Scientist: The target is a ferric siderophore reductase C-terminal domain-containing protein from Lysinibacillus.

Target sequence: MNLEPYGVEKQPSPQGIPLHDLLNKDTLLPIIKQYANHLDTSSLAIAGSLFIKRYAVLVAASNLDYYGLQKERVDWWSTARLDVMSFTLQIEENPTSLFEDCWKTRIFAGHLTPMINVITKECKISSKILWENIAVRLHATLRKNEKSFALNELNENFNGLTCSETNWLGIEQNPFQTFLQRKEKWSEVPVRKTCCRYYQVNKKEEIPYCGNCPLR

Starting nanobody, numbered sequentially along the chain: EVQLVESGGGLVQPGGSLRLSCAASGFYFDDFAMSWVRQAPGKGLEWIGVIKQLGSTYYNPSLKSLVTISRDNSKNTLYLQMNSLRAEDTATYYCARSSIGTSVRGLEGLDIWGQGTTVTVSS

In silico complex, binder last:
């Protein structure tokens, strides 16, 4: 199990905040404010956007690779903790439980969707920007793996993320039908529809654009 | 595979300018602060500066007037612009990835390094 590229680290005694606690605004908002300080921004909208963009690597990219592409079943997710200081997930070194259910339901309806609702409200940022931040990381994960898996396996996961069924998401409309784009080749990087730093980019000229920025 | 590849080094005359590039691959470049470091022949590592995710820059005070660090996240590329170069700026120049959650100043927390590109300032 090689999750270190996603910032998911095995520890003998995992430290940090249990992921369920991040769904509470009184826990999450101070973390986002601390991240704003690390980013040298006073904007909670920018910090919330970039928090989700990084967090999507830890959660969406890692779970897509491990459970979606590799078809693994060891449940490292249920006891994971966020180490705020390193911005990594800390997981048990030898998890013993198997994951039997839909992984998408656990990380989206059970986690990312409620978290996005908190961030949208508390940081006053469009949920569209947050969902597209996740979509970019999912696409990057599929692209990273294009030589490791058959095309039909990549397409199966893409189709499962863009399907019209939304019970696993916990919302009525699947945003990935809009934001998770596929080019003719996986190596082609889509230009996103929203800017992950929309508020700041419109006000400053020298700010670096993100890798998928529509304003570049 | 996580990689940083520097380019743009070479021979330059005193008083000249040079722009180094660092191409990043295999990781989520725009999540990280990025640093430049140099090592003159026979000397230790000298931290040049860092550019944070949103473009804030911090420099070694002794080099601040010489250098400008920039990034283009759409190309996964880090840049070092050097001006008014002197013989003492002859060194191997490295780009390095800074840890997200620690101090992004100095040599501490640099976890991925490039192979370096050599700059020679000579008449």
């Amino acid at each position: 199990m090689n999750l270190e590229p996603y910032g998911v680290e095995k520890q003998p005694s995992p430290q940090g905040i249990p992921l369920h606690d991040l769904l509470n605004k009184d826990t999450l908002l101070p973390i986002i404010k601390q991240y704003a300080n690390h980013l040298d921004t006073s904007s909670l909208a920018i910090a919330g956007s970039l928090f989700i963009k990084r967090y999507a690597v830890l959660v969406a990219a890692s779970n897509l690779d491990y459970y979606g592409l590799q078809k693994e079943r060891v449940d490292w997710w249920s006891t994971a903790r966020l180490d705020v200081m390193s911005f990594t997930l800390q997981i048990e070194e030898n998890p013993t439980s198997l994951f039997e259910d839909c992984w998408k339901t656990r990380i989206f309806a059970g986690h990312l969707t409620p978290m996005i609702n908190v961030i949208t409200k508390e940081c006053k940022i469009s949920s569209k920007i947050l969902w597209e931040n996740i979509a970019v990381r999912l696409h990057a994960t599929l692209r990273k793996n294009e030589k490791s898996f058959a095309l039909n396996e990549l397409n199966e996961n893409f189709n499962g993320l863009t399907c019209s069924e939304t019970n696993w998401l916990g919302i009525e409309q699947n945003p990935f039908q809009t934001f998770l784009q596929r080019k003719e080749k996986w190596s082609e990087v889509p230009v996103r529809k929203t800017c992950c730093r929309y508020y700041q980019v419109n006000k400053k000229e020298e700010i670096p654009y993100c890798g998928n920025c529509p304003l570049r | 595979e996580v990689q940083l590849v520097e380019s743009g080094g070479g021979l330059v005359q005193p008083g000249g300018s040079l722009r180094l590039s660092c191409a990043a691959s295999g990781f989520y470049f725009d999540d990280f602060a990025m640093s430049w470091v140099r090592q003159a022949p026979g000397k230790g590592l000298e931290w040049i500066g860092v550019i944070k995710q949103l473009g804030s820059t911090y420099y070694n005070p002794s080099l601040k007037s010489l250098v400008t660090i920039s990034r283009d996240n759409s190309k996964n590329t880090l840049y070092l612009q050097m001006n008014s170069l002197r013989a003492e700026d002859t060194a191997t120049y490295y780009c390095a990835r800074s840890s997200i959650g620690t101090s992004v100043r100095g040599l501490e927390g640099l976890d991925i390094w490039g192979q370096g590109t050599t700059v020679t300032v000579s008449s």

Colleague: All structures and binding outcomes here are computer predictions, not measurements.

Scientist: What happens with L54Y+G101E, in CDR2 and CDR3?

Colleague: Predicted binding is much weaker. In the starting design, our parent, L54 rests against target L39, T41, L50 and R197, while G101 grazes target H38 and M85. The variant cannot be placed reliably, and neither swap can be blamed individually.

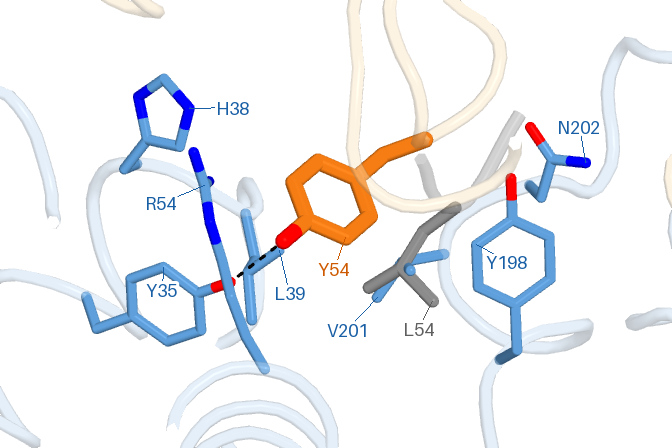
L54Y near target H38, L39 and Y198, with the old side chain gray, the new one orange and target residues blue. Throughout, dashed lines are the polar contacts of just the one model drawn; a bond that most other predictions lack is treated as absent in the text.

Scientist: And Y28N+K52S, in CDR1 and CDR2?

Colleague: That is predicted to destabilize the complex greatly. The parent's Y28 lies against target V57 and R137. Its K52 forms a salt bridge with target D40 and a hydrogen bond to the target's H38 backbone. Shorter side chains may not reach these partners, though the new arrangement is uncertain.

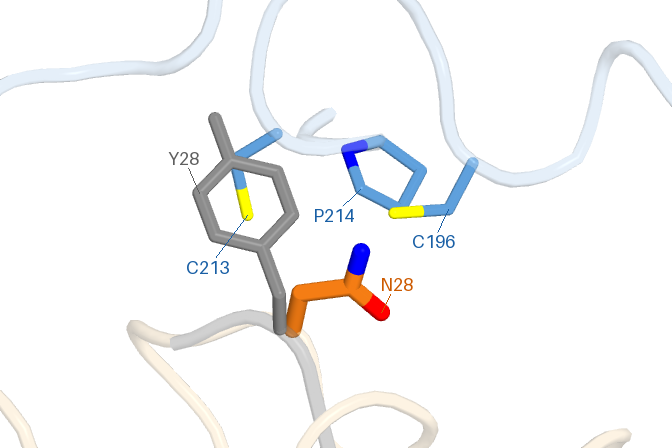
Y28N near target C196, C213 and P214, with the parent overlaid on the new pose.

Scientist: What about L54G alone?

Colleague: It is a far poorer predicted binder. No dependable pose emerges, but glycine removes the side chain that meets target L39 and L50, suggesting that this hydrophobic patch needs filling.

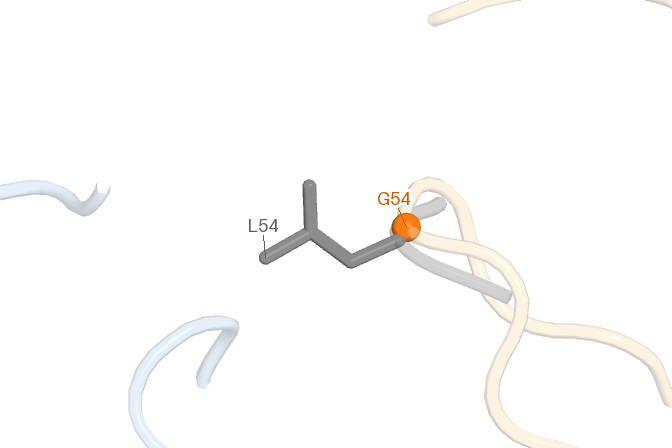
L54G, with the parent overlaid on the new pose.

Scientist: How does D30Y+K52H fare?

Colleague: It is predicted to weaken binding sharply. In CDR1, D30 pairs with target K53, just as the binder's K52 pairs with target D40. Giving up both complementary charges is a plausible cause, although the replacements' contacts are unresolved.

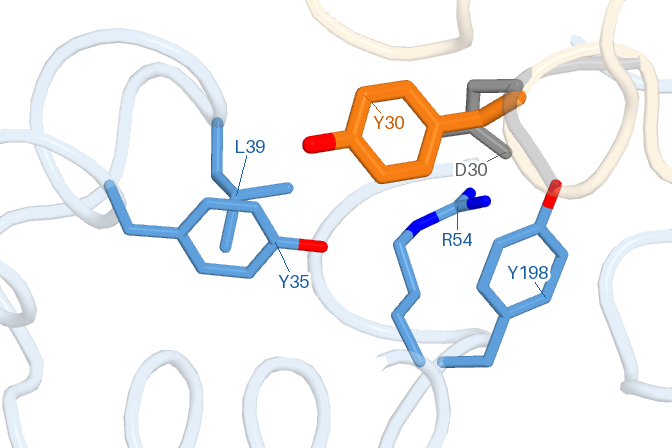
D30Y near target Y35, R54 and Y198, with the parent superimposed.

Scientist: And K52L+S56Y, both in CDR2?

Colleague: Far inferior by the score. Both original residues make polar contacts with target D40, S56 through a hydrogen bond. Leucine has no charge and tyrosine may be too bulky, but without a trustworthy pose that remains inference.

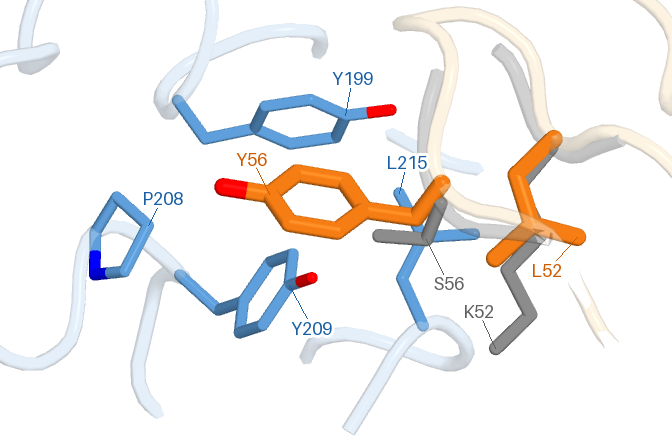
K52L+S56Y near target Y199, P208 and Y209, with the parent superimposed.

Scientist: What does F32D+L54Q+G55I do?

Colleague: Predicted binding is much weaker. The parent's F32 brushes target R54, and its G55 brushes target P208. These swaps make two hydrophobic positions polar and replace a flexible glycine. Any could matter, and the variant's placement is too uncertain to say which.

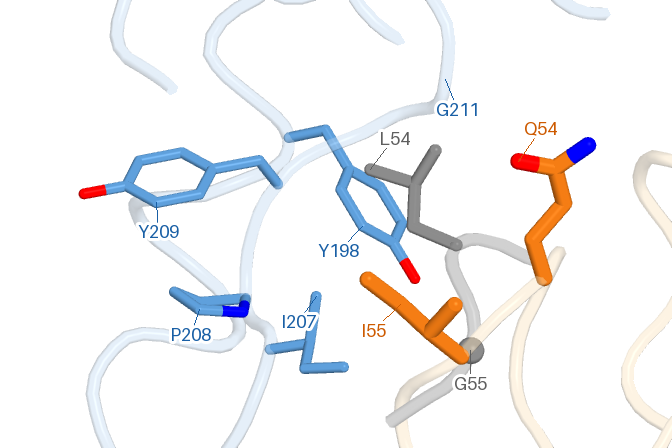
L54Q+G55I near target Y198, I207 and P208, with the parent superimposed.

Scientist: And G55P by itself?

Colleague: It is predicted to destabilize the complex severely, with no reliable pose. Glycine's faint contact with target P208 hardly explains that. Proline may instead force an unsuitable backbone shape on CDR2. The starting design is still the parent.

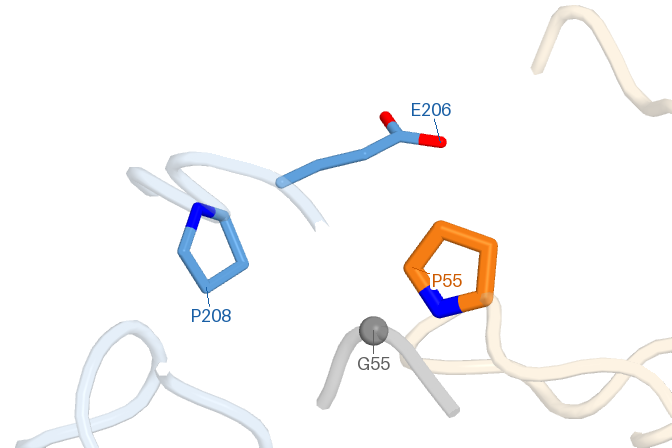
G55P beside target E206 and P208.

Scientist: What comes of G101F, in CDR3?

Colleague: It is predicted to strengthen binding and becomes the parent. Where glycine only skimmed the surface, phenylalanine nestles among target Q34, Y35, H38, V84, M85 and F87. The ring appears to fill a largely aromatic and hydrophobic pocket. Elsewhere, target Y198 gains hydrogen bonds with the binder's D30 and Q53 backbones, plus contact with its L54.

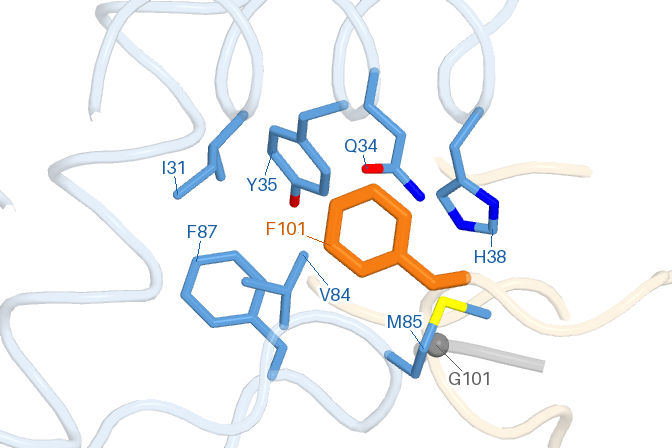
G101F among target Q34, Y35, H38, V84, M85 and F87.

Scientist: How about D30M+D31W+L54E on that parent?

Colleague: A far poorer predicted binder, with no settled placement. The swaps remove the acids that bridge from D30 to target K53 and from D31 to target R54 and R137. They also put a charge where leucine met target L39, L50 and V201. Both kinds of mismatch could contribute.

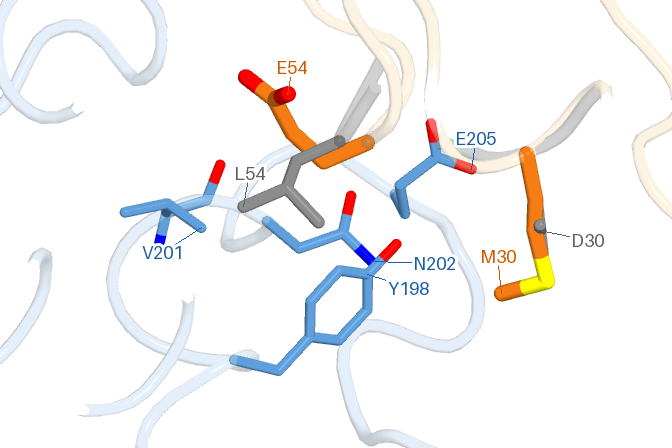
D30M+L54E near target Y198, V201 and E205, with the parent superimposed.

Scientist: And F32Y+K52I+Q53V?

Colleague: Predicted binding is weaker. Y32 keeps phenylalanine's contact with target R54. I52 and V53 both touch target L39, but the hydrogen bonds from these positions to target H38 disappear, as does the salt bridge to target D40. The binder's D31 also loses its bridge to target R54. Nonpolar contact seems not to repay those polar losses.

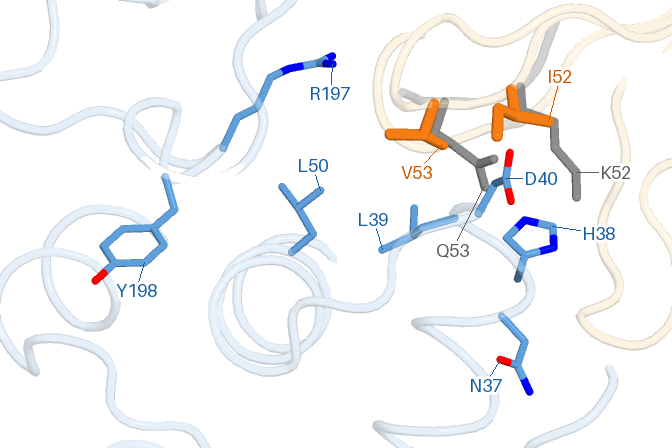
K52I+Q53V near target H38, L39, D40 and R197.

Scientist: What does Q53L do alone?

Colleague: It is predicted to weaken binding greatly. Leucine keeps the contact with target L39 and the backbone hydrogen bond to target Y198, but cannot replace glutamine's hydrogen bond to target H38. The binder's D30 also trades its bond to target Y198 for one to target G211. Glutamine's amide probably matters, though the contacts don't explain why this drop exceeds the previous round's.

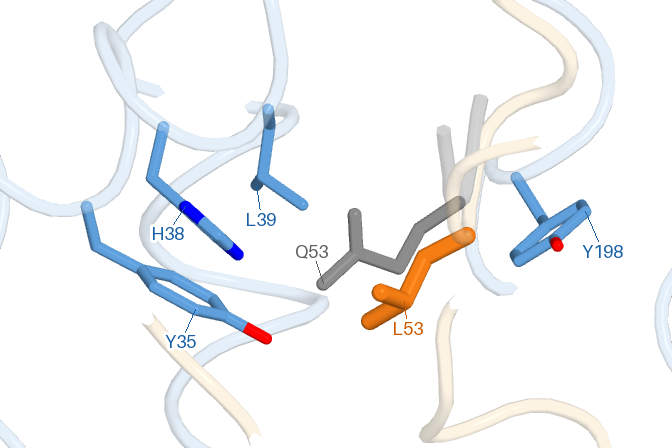
Q53L among target Y35, H38, L39 and Y198.

Scientist: What about S99I+I100P, in CDR3?

Colleague: The pair is predicted to stabilize the complex and is carried forward. S99 had no persistent contact, and I99 only grazes target H38. P100 keeps isoleucine's contact with target F87 but loses target R54. Nearby, F101 reaches target I31, and the backbones of F101 and T102 hydrogen-bond to target H38. Proline may hold the loop in a useful shape, but neither swap is tested alone.

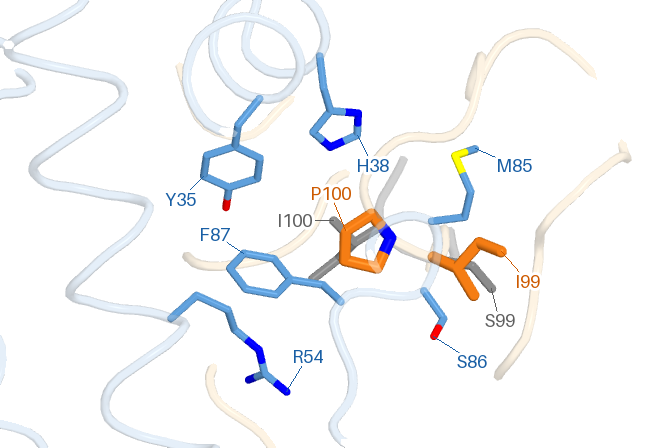
S99I+I100P near target H38, R54, M85 and F87.

Scientist: And S103L+R105L+L107I, further along that loop?

Colleague: Predicted binding is much stronger, making this the new parent. L103 lies against target N37 and H38, where serine made no lasting contact. Positions 105 and 107 have no steady target partner before or after, but could influence loop shape, so the credit belongs to the set. I99 and the F101 backbone engage target M85, and P100 takes over F101's backbone bond to target H38. The gain comes despite K52 losing its salt bridge to target D40.

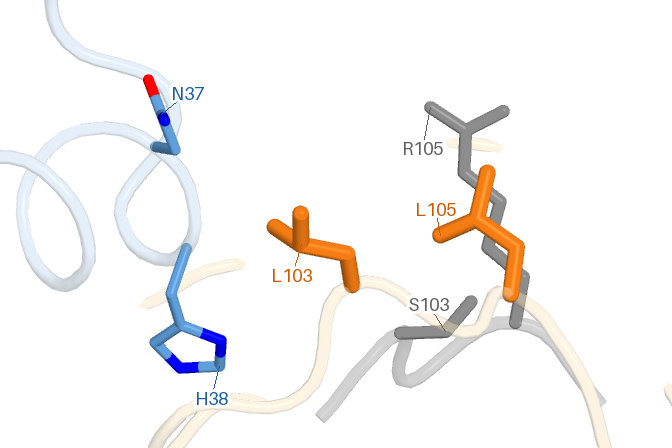
S103L+R105L with target N37 and H38.

Scientist: How does T102I+L103S+V104S compare?

Colleague: It is far inferior by the score. I102 keeps its backbone bond to target H38 and touches target M85, which I99 lets go. Position 104 has no steady contact either way. Serine at 103 gives up target N37 and H38, a likely cost, though not an isolated one. K52 regains its bridge to target D40 without rescuing the design.

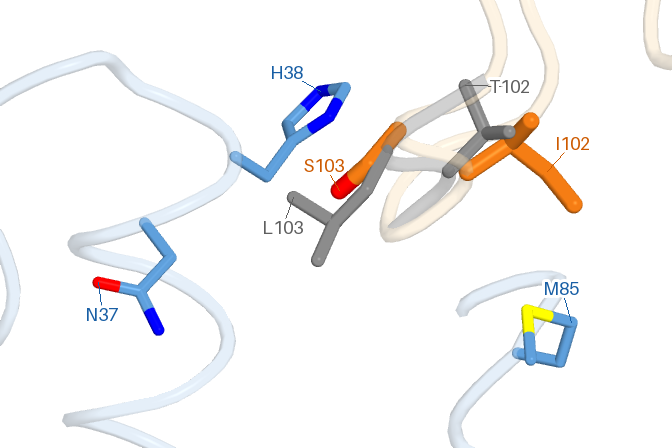
T102I+L103S near target N37, H38 and M85.

Scientist: And G55F, in CDR2?

Colleague: Predicted binding is essentially unchanged, so the parent stays. Glycine only brushes target E205 and P208, whereas phenylalanine settles against target I207 and P208. Meanwhile, the binder's framework R71 loses target P208, and its D30 loses target C210 and G211, so gains and losses may cancel. Since a large ring is tolerated here, proline's earlier trouble probably lies in backbone geometry.

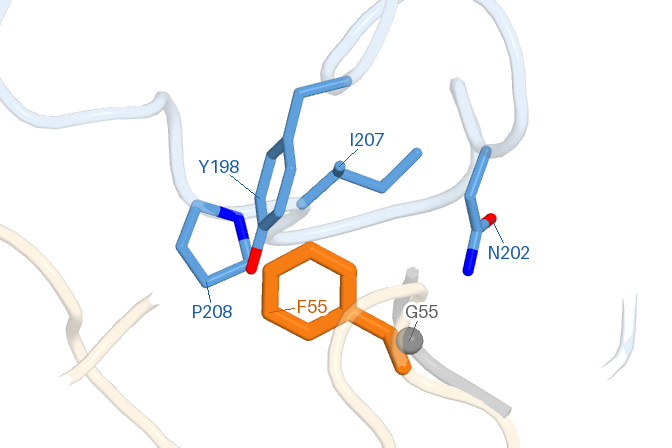
G55F near target Y198, I207 and P208.

Scientist: Which design is best overall?

Colleague: The one carrying S99I+I100P+G101F+S103L+R105L+L107I, all in CDR3. It is a far better predicted binder than the start, with a confidently modelled interface.

Its sequence: EVQLVESGGGLVQPGGSLRLSCAASGFYFDDFAMSWVRQAPGKGLEWIGVIKQLGSTYYNPSLKSLVTISRDNSKNTLYLQMNSLRAEDTATYYCARSIPFTLVLGIEGLDIWGQGTTVTVSS

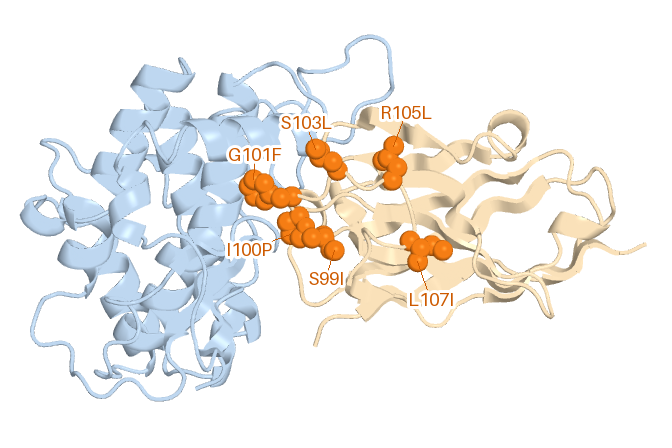
The whole final complex, with the target pale blue, the binder pale orange and side chains that differ from the start as orange spheres.

Scientist: So what does this target want from a binder?

Colleague: The predictions favor a hydrophobic CDR3 alongside the original CDR1 and CDR2. The clearest evidence supports an aromatic ring at 101 among target Y35, M85 and F87, leucine at 54 against target L39 and L50, and glutamine at 53 bonding to target H38. Grouped swaps also favor leucine at 103 against target N37 and H38, and I99 with P100 in a loop whose backbone bonds to target H38 and M85.

With less direct support, they favor keeping acids at 30 and 31 opposite target K53, R54 and R137, tyrosine at 28 against target V57, lysine at 52 for the target's H38 backbone, and a small hydrogen-bonding residue at 56 for target D40. They disfavor proline at 55, stripping away the hydrophobic side chain at 54, and exchanging the polar contacts of CDR1 and CDR2 for nonpolar bulk.